Nanobody design against the cell division protein SepF

The target is SepF from an unclassified Candidatus Hadarchaeia archaeon: MESLKRFFKGGPRRPEKIGEDIPVLEIEEAPKVKGPSDIEPIYVKSMDMQSLVDVQEAAEELRAGNLVILDITPLMNQDPAELKRAIDQLKGIAQGVGGDIGRLTESKVIATPKFVRIQFKKVGA

The starting binder is a nanobody of 121 residues: DVQLQESGGGSVQAGGSLTLSCTASGLNVSRLPMGWYRQAPGKERELIATISSDGSTRYKDSVQGRFIITRDNTGDNTKSTVTLQMNRLKPEDTAVYYCNTLDTFTWEETWGQGTRVTVSS

In silico complex, binder last:
């Protein structure tokens, strides 16, 4: 266990070589170098949206770093106003984790986690 | 932008019938779900019937068998008229009735202005 002895005189003091006592900012983002077998998979999970409860399940997947594809048909047929509320909640959750939300098809919505953005192109591009 | 126009409200005696109409206008409105909701005095707004783009219907249990929702679309998909036939009306059906649609491409919700239905005992 080292101590900051200023160095060694009971009081902090700057050494003549300016900057030696400046704290090094620990940069968290320096990634570990991983071997090929250490890569954690990212999942694309599929689920039905039948009620607002399903939004919370999707939220947990987004926080875990996974993508979620939701079939909106059950809730759309059941209660369009509640579907609107569910989509607003999911949009807020996706934005809050730094992800994205988009419509894949007439019946499917995709939500993405941090660092994943959705881009749409013409079919056959 | 989707536009909605409601009509058909009014006052009836218990046991009577009314027909509500809601016309949606806009690009591809025939592909959007539409529904009828109601709000009785002092109560929260509640869903009573929905109809999907393929004509599938769902009803709240309290109106099942008494209310019938139907849909008629123009061939160019720019107008959709949803009709709610309300039969055997009861005083507890008294409420302001609203139609609703959700544009599932923009996620914009549109509500009608509301039409009052009063059922006298």
């Amino acid at each position: 266990m080292e101590s900051l002895k200023r160095f060694f005189k009971g009081g902090p003091r700057r050494p003549e070589k300016i900057g030696e006592d400046i704290p090094v900012l620990e940069i968290e983002e320096a990634p570990k170098v991983k071997g090929p077998s250490d890569i954690e998979p990212i999942y694309v999970k599929s689920m039905d949206m039948q009620s607002l409860v399903d939004v919370q399940e999707a939220a947990e997947e987004l926080r875990a770093g996974n993508l979620v594809i939701l079939d909106i048909t059950p809730l759309m047929n059941q209660d369009p106003a509640e579907l609107k509320r569910a989509i607003d909640q999911l949009k807020g959750i996706a934005q809050g984790v730094g992800g994205d939300i988009g419509r894949l098809t007439e019946s499917k919505v995709i939500a993405t986690p941090k660092f994943v953005r959705i881009q749409f192109k013409k079919v056959g591009a | 932008d989707v536009q909605l126009q409601e009509s058909g409200g009014g006052s009836v005696q218990a046991g009577g019938s009314l027909t509500l109409s809601c016309t949606a206008s806009g690009l591809n409105v025939s592909r959007l779900p539409m529904g009828w909701y109601r709000q009785a005095p002092g109560k929260e707004r509640e869903l009573i019937a929905t109809i999907s783009s393929d004509g599938s219907t769902r009803y709240k249990d309290s109106v099942q068998g008494r209310f019938i929702i139907t849909r008629d679309n123009t061939g160019d998909n720019t107008k959709s008229t949803v009709t709610l036939q309300m039969n055997r009306l009861k005083p507890e059906d008294t409420a302001v009735y609203y139609c609703n649609t959700l544009d599932t491409f923009t996620w914009e919700e549109t509500w009608g202005q509301g039409t009052r239905v009063t059922v006298s005992s």

Residues are numbered sequentially along each chain, without an antibody numbering scheme. All structures and outcomes here are computed, and none has been checked by experiment.

The site on SepF is mostly helical, taking in Ile72, Met76, Asn77, Gln78, Pro80, Ala81, Leu83, Lys84, Ile87 and Lys91. Strands contribute Arg103 and Val109, and loops supply Asp79 and Glu106. The nanobody's framework residues Tyr37, Leu47 and Trp111 meet the target around Asp79 and Ala81, while Pro33 in CDR1 and Thr50 in CDR2 flank target Pro80. CDR3 extends across the target's Leu83, Lys84 and Ile87 to the strands. Each trial mutates the template, meaning the best design so far, and is compared with it.

Trial 1. T104K+W107M is predicted to bind much worse. In the template's CDR3, Thr104 makes a backbone hydrogen bond to target Arg103. Trp107 lies against the target's Ile72, Leu83, Ile87 and Val109, and its backbone bonds to Lys84. The variant has no reliable pose, so its contacts are unknown. Methionine may cover that hydrophobic patch less well than an indole, and lysine brings positive charge near an arginine. The starting design remains the template.

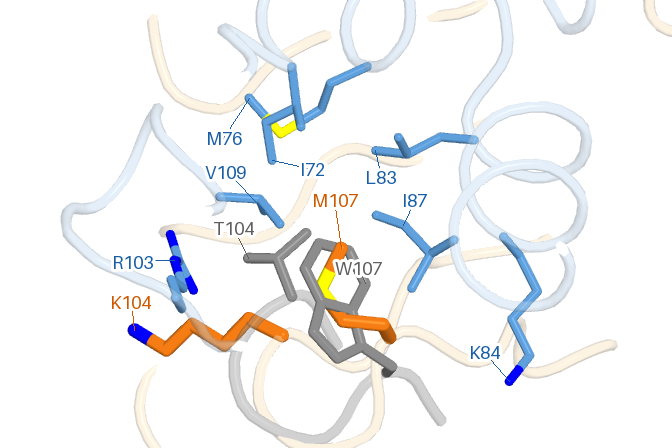
T104K+W107M laid onto the template's pose near Ile72, Ile87, Arg103 and Val109, with old side chains gray, new ones orange and target residues blue. In every panel, a dashed line is a polar contact in that particular model; a bond that most other predictions lack is treated as absent in the text.

Trial 2. With T50Y+W107Y, binding is far less likely by the model, which cannot place the nanobody with confidence. Binder Thr50 normally bonds to the backbone of target Asn77 and touches Pro80, where a tyrosine could be too bulky. Tyrosine at binder position 107 stays aromatic, but is smaller than tryptophan and brings a hydroxyl to a nonpolar surface. Neither mutation is kept.

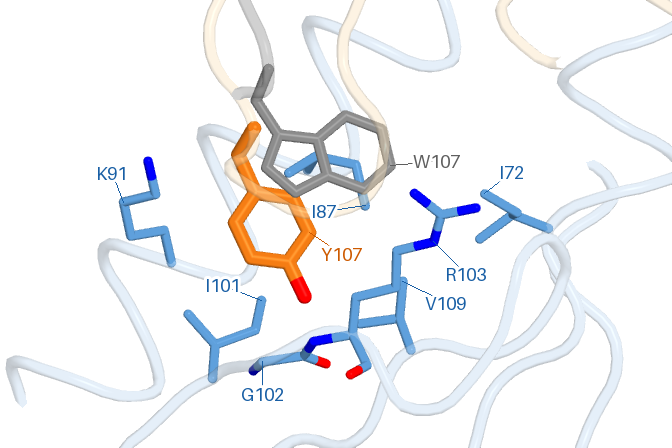
W107Y beside target Ile72, Ile87, Lys91, Arg103 and Val109.

Trial 3. F105E+W107V is also predicted to bind much worse, and its pose is uncertain. Phe105 in CDR3 rests against target Arg103. Glutamate might pair with that arginine, but any such benefit fails to rescue this variant. Valine has little of tryptophan's reach, and the shared loss of Trp107 is the simplest reading of these three results, although it is never mutated alone.

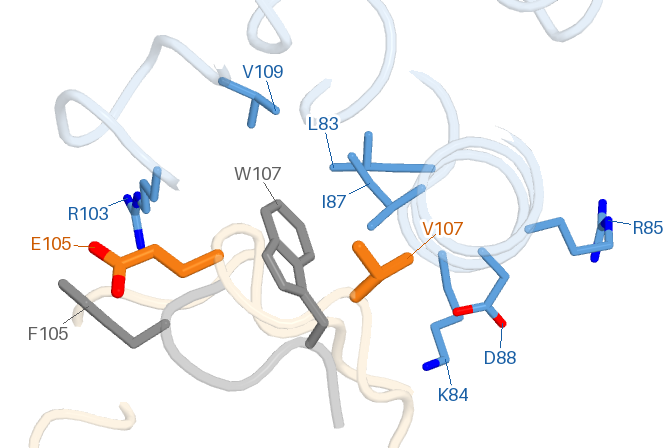
F105E+W107V laid onto the template's pose near target Leu83, Lys84, Ile87, Arg103 and Val109.

Trial 4. R58N+F105S is predicted to bind better. In CDR2, Arg58 only grazes the target's Asn77 and Gln78, whereas the shorter Asn58 hydrogen-bonds to the backbone of Asn77. Binder Ser105 keeps just a trace of the contact with target Arg103, so the aromatic ring appears dispensable. The new bond is a plausible source of the gain, though the two effects cannot be separated. Both mutations enter the template.

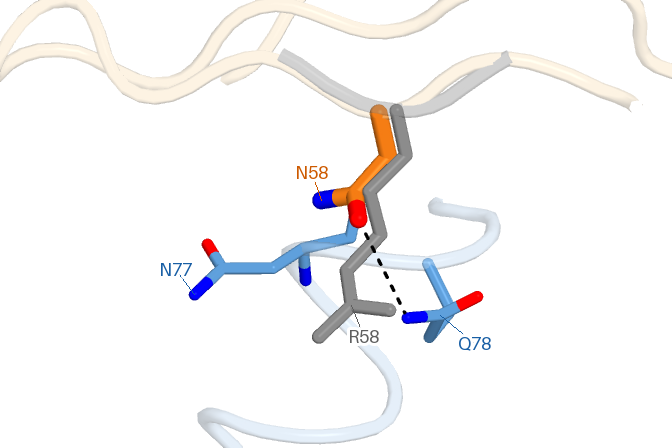
R58N next to target Asn77 and Gln78.

Trial 5. N58D+L102F is much less likely to bind, by the model, and yields no dependable pose. Aspartate's side chain cannot donate a hydrogen bond as binder Asn58 can, and it adds negative charge near the backbone of target Asn77. Leu102 in CDR3 fits against the target's Pro80, Leu83 and Lys84, where a rigid phenyl ring may be hard to accommodate. The template stands.

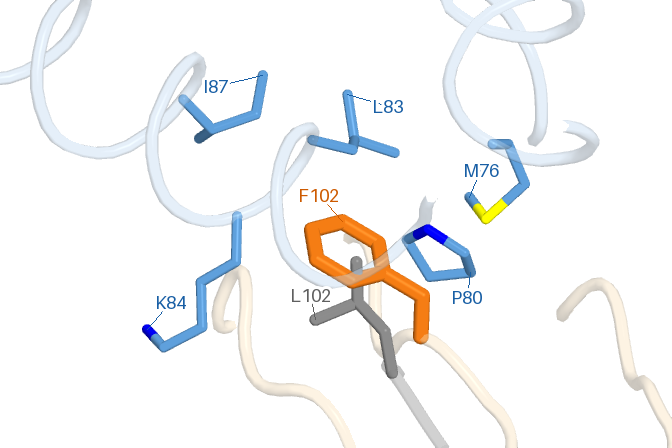
L102F among target Met76, Pro80, Leu83, Lys84 and Ile87.

Trial 6. The prediction for P33Y+E109S is much worse binding. The binder's compact Pro33, which starts out against target Met76 and Pro80, gives way to a large ring that may crowd them. Serine is probably too short to lie along target Lys84 as Glu109 of CDR3 does, and it lacks the complementary charge. With no settled pose, both explanations are tentative, and the pair is dropped.

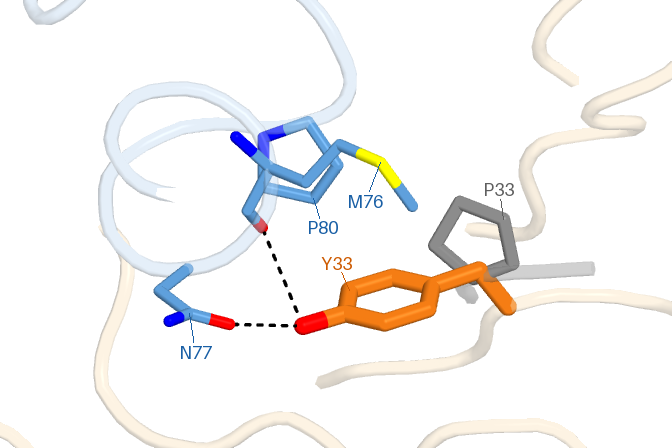
P33Y facing target Met76, Asn77 and Pro80.

Trial 7. L102I+T104Q is predicted to bind far worse, with no convincing placement on SepF. Binder Thr104 now only brushes the target's Met76 and Arg103, so it has little contact to lose, though a longer glutamine could disturb the loop. Isoleucine matches leucine in size but branches closer to the backbone. If that mutation is responsible, the surface at target Pro80, Leu83 and Lys84 is selective for shape. Neither is retained.

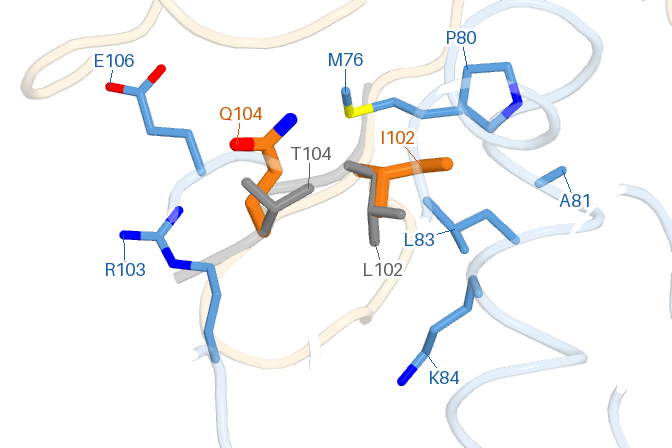
L102I+T104Q laid onto the template's pose near target Met76, Pro80, Leu83, Lys84 and Arg103.

Trial 8. By the model, L102W+E109Y makes binding much less likely. Both original binder residues touch target Lys84, and both become large aromatics. No trustworthy pose emerges, perhaps because the rings crowd the helix and the acid beside the lysine is gone. The template is unchanged.

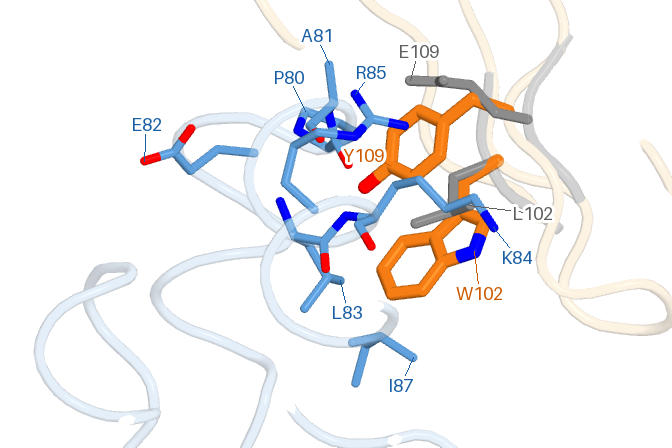
L102W+E109Y laid onto the template's pose along target Pro80, Ala81, Leu83, Lys84 and Ile87.

Trial 9. R31G+E109I is predicted to bind much worse. This time there are modelled contacts to compare. In the template, Arg31 of CDR1 forms a salt bridge with target Glu106, while glycine makes no lasting contact. Binder Ile109 still touches target Lys84 and adds Ala81. That extra packing seems a poor trade for losing the salt bridge and the negative charge near Lys84, and the variant is set aside.

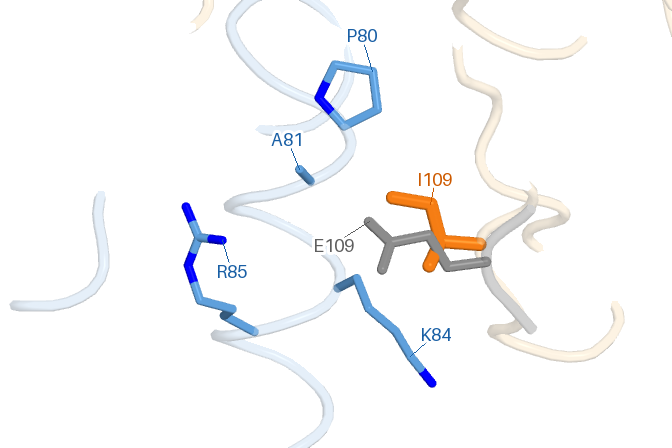
E109I beside target Pro80, Ala81, Lys84 and Arg85.

Trial 10. L102Q+T104Q leaves the nanobody far less likely to bind, by the model, and without a well-defined pose. Glutamine at binder position 102 offers a polar amide to the largely nonpolar surface of target Pro80, Leu83 and the Lys84 side-chain stem. However, T104Q also appears in trial 7 and could account for both results. Both mutations are discarded.

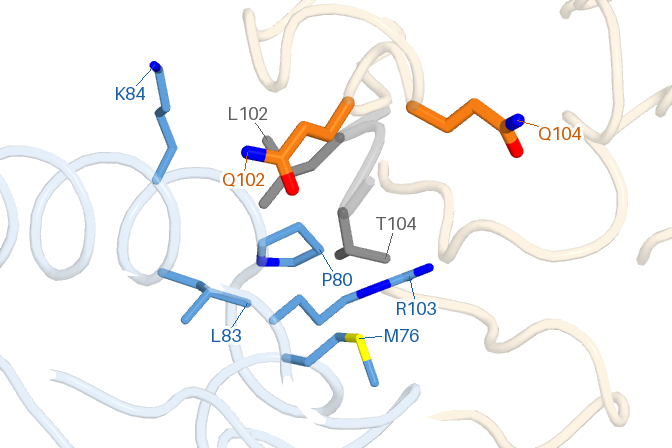
L102Q+T104Q laid onto the template's pose near target Met76, Pro80, Leu83, Lys84 and Arg103.

Trial 11. M34I+E108K is predicted to bind better. Neither position 34 in CDR1 nor position 108 in CDR3 touches SepF consistently, before or after. Elsewhere, binder Thr50 gains contact with target Gln78 and binder Thr104 settles against target Met76, while binder Leu102 leaves target Pro80. A small shift in the loops or their seating may be involved, but direct contacts do not explain the gain. This variant becomes the template.

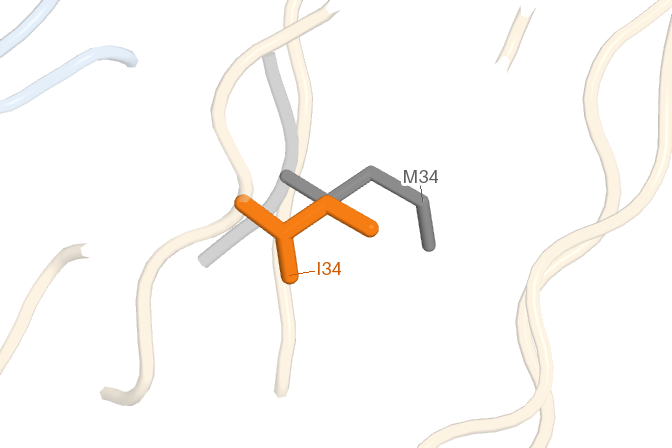
M34I, with no target residue near enough to be drawn.

Trial 12. For R31Q+E109P, the model predicts much worse binding and finds no firm pose. Glutamine cannot maintain the salt bridge from binder position 31 to target Glu106. Proline removes the acid beside target Lys84 and constrains the CDR3 backbone. The same two charges are lost as in trial 9, suggesting that at least one matters. The template keeps both.

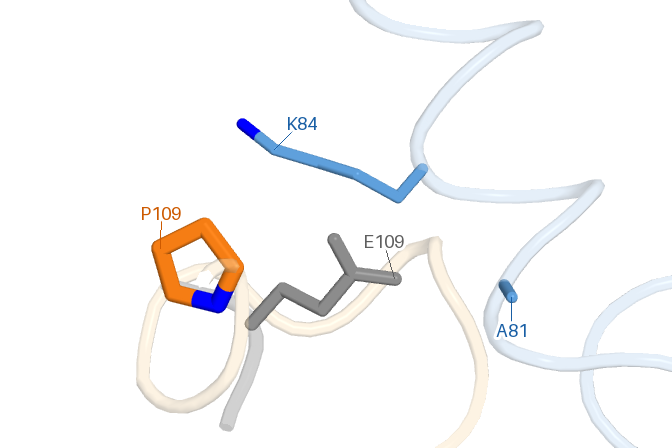
E109P laid onto the template's pose near target Ala81 and Lys84.

Trial 13. N58S+E109F is much less likely to bind, by the model, and its placement is unresolved. Binder Asn58 by now makes only glancing contact with the target's Asn77 and Gln78, so serine has little to disrupt directly. Suspicion falls more on replacing binder Glu109 with an uncharged ring beside target Lys84. Neither mutation goes forward.

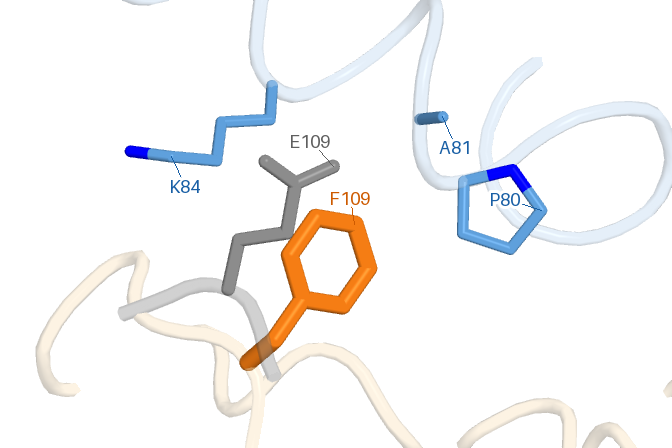
E109F next to target Pro80, Ala81 and Lys84.

Trial 14. L102M+E109Y is predicted to bind far worse, again without a credible pose. Binder Leu102 now sits against the target's Met76, Leu83 and Lys84. Methionine preserves the hydrophobic character but is unbranched and more flexible, so it may fit less snugly. E109Y, shared with trial 8, again removes the acid near target Lys84 and might be enough by itself. The template stays.

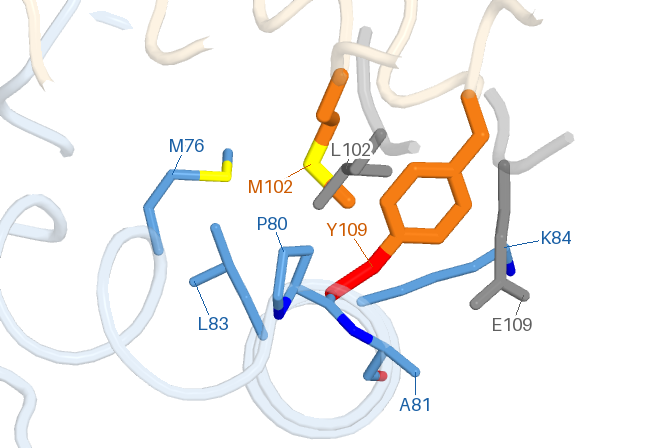
L102M+E109Y near target Met76, Pro80, Ala81, Leu83 and Lys84.

Trial 15. P33A+G55R is more likely to bind, by the model. Ala33 in CDR1 keeps proline's contact with target Met76, and position 55 in CDR2 has no steady contact as either glycine or arginine. Binder Leu32 now reaches target Met76 and binder Ser52 meets target Asn77, although binder Trp107 loses target Leu83. Alanine may let the loop settle closer while staying small, unlike the tyrosine of trial 6, but an indirect effect of Arg55 is also possible. Both join the template.

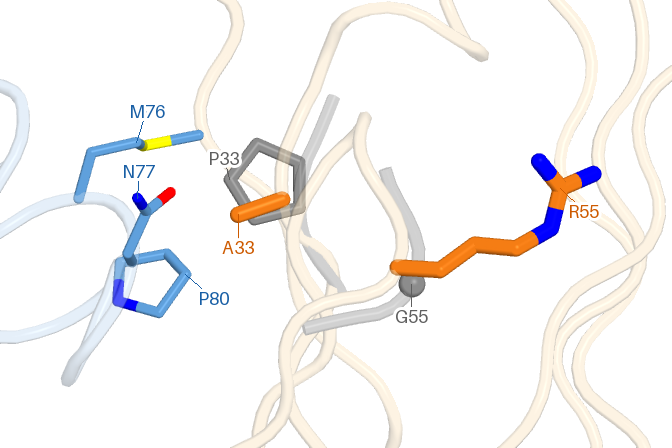
P33A+G55R, with target Met76, Asn77 and Pro80.

Trial 16. L102M+E109M is predicted to bind much worse, and the model cannot settle on a pose. The two methionines replace binder Leu102, against the target's Met76, Leu83 and Lys84, and binder Glu109, against Lys84. Methionine is close to glutamate in length, which hints that charge matters at position 109, but L102M is shared with trial 14 and clouds that reading. The template is retained.

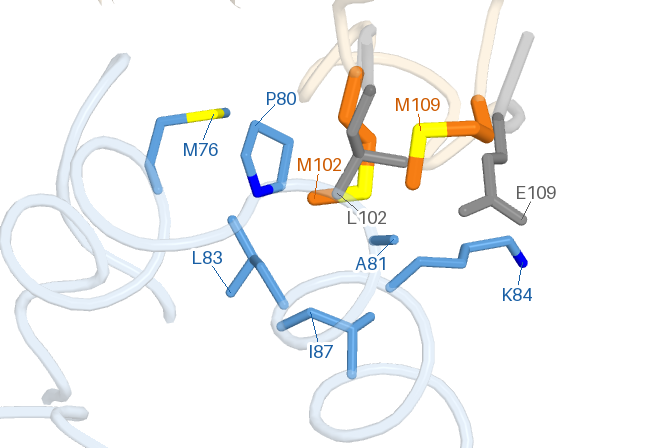
L102M+E109M among target Met76, Pro80, Ala81, Leu83, Lys84 and Ile87.

The best design is the template from trial 15, carrying P33A+M34I+G55R+R58N+F105S+E108K. It is predicted to bind far better than the start, and its interface is modelled with confidence.

Its sequence is: DVQLQESGGGSVQAGGSLTLSCTASGLNVSRLAIGWYRQAPGKERELIATISSDRSTNYKDSVQGRFIITRDNTGDNTKSTVTLQMNRLKPEDTAVYYCNTLDTSTWKETWGQGTRVTVSS

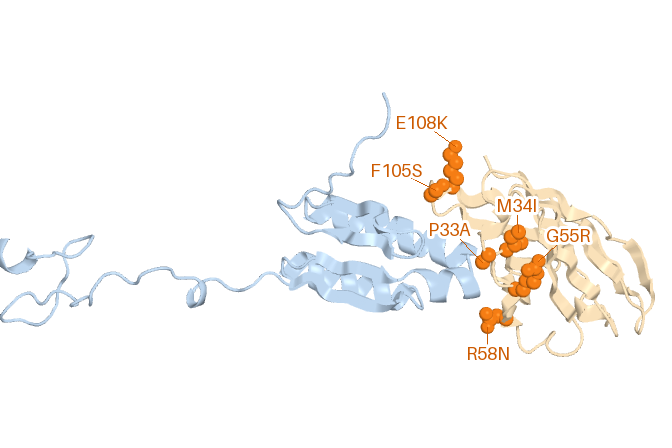
The final complex, with SepF pale blue, the nanobody pale orange and side chains that differ from the start as orange spheres.

Against this face of SepF, the predictions favor a binder that preserves its CDR3 core. Trp107 supplies a broad aromatic surface for the target's Ile72, Ile87 and Val109, plus a backbone bond to Lys84. Leu102 provides a branched aliphatic fit to target Met76, Leu83 and Lys84. The small Thr104 touches target Ile72 and Met76 and bonds through its backbone to Arg103. Complementary charges flank this core, with binder Arg31 pairing with target Glu106 and binder Glu109 lying against target Lys84. The framework's Tyr37, Leu47 and Trp111, never varied here, hold the patch around target Asp79 and Ala81, with Tyr37 supplying hydrogen bonds.

Around target Met76, Asn77 and Gln78, the model favors modest side chains: nonpolar Leu32 and Ala33, and polar Thr50 and Ser52. The predicted gains come with mutations at the rim of the interface or away from it. The changes to avoid are large rings at binder positions 33 and 50, a smaller residue at 107, a longer one at 104, replacement of Leu102 even by a close relative, and loss of the charges at 31 and 109. Since every trial changes two residues, these preferences are inferred from pairs, and are firmest where several different pairs agree.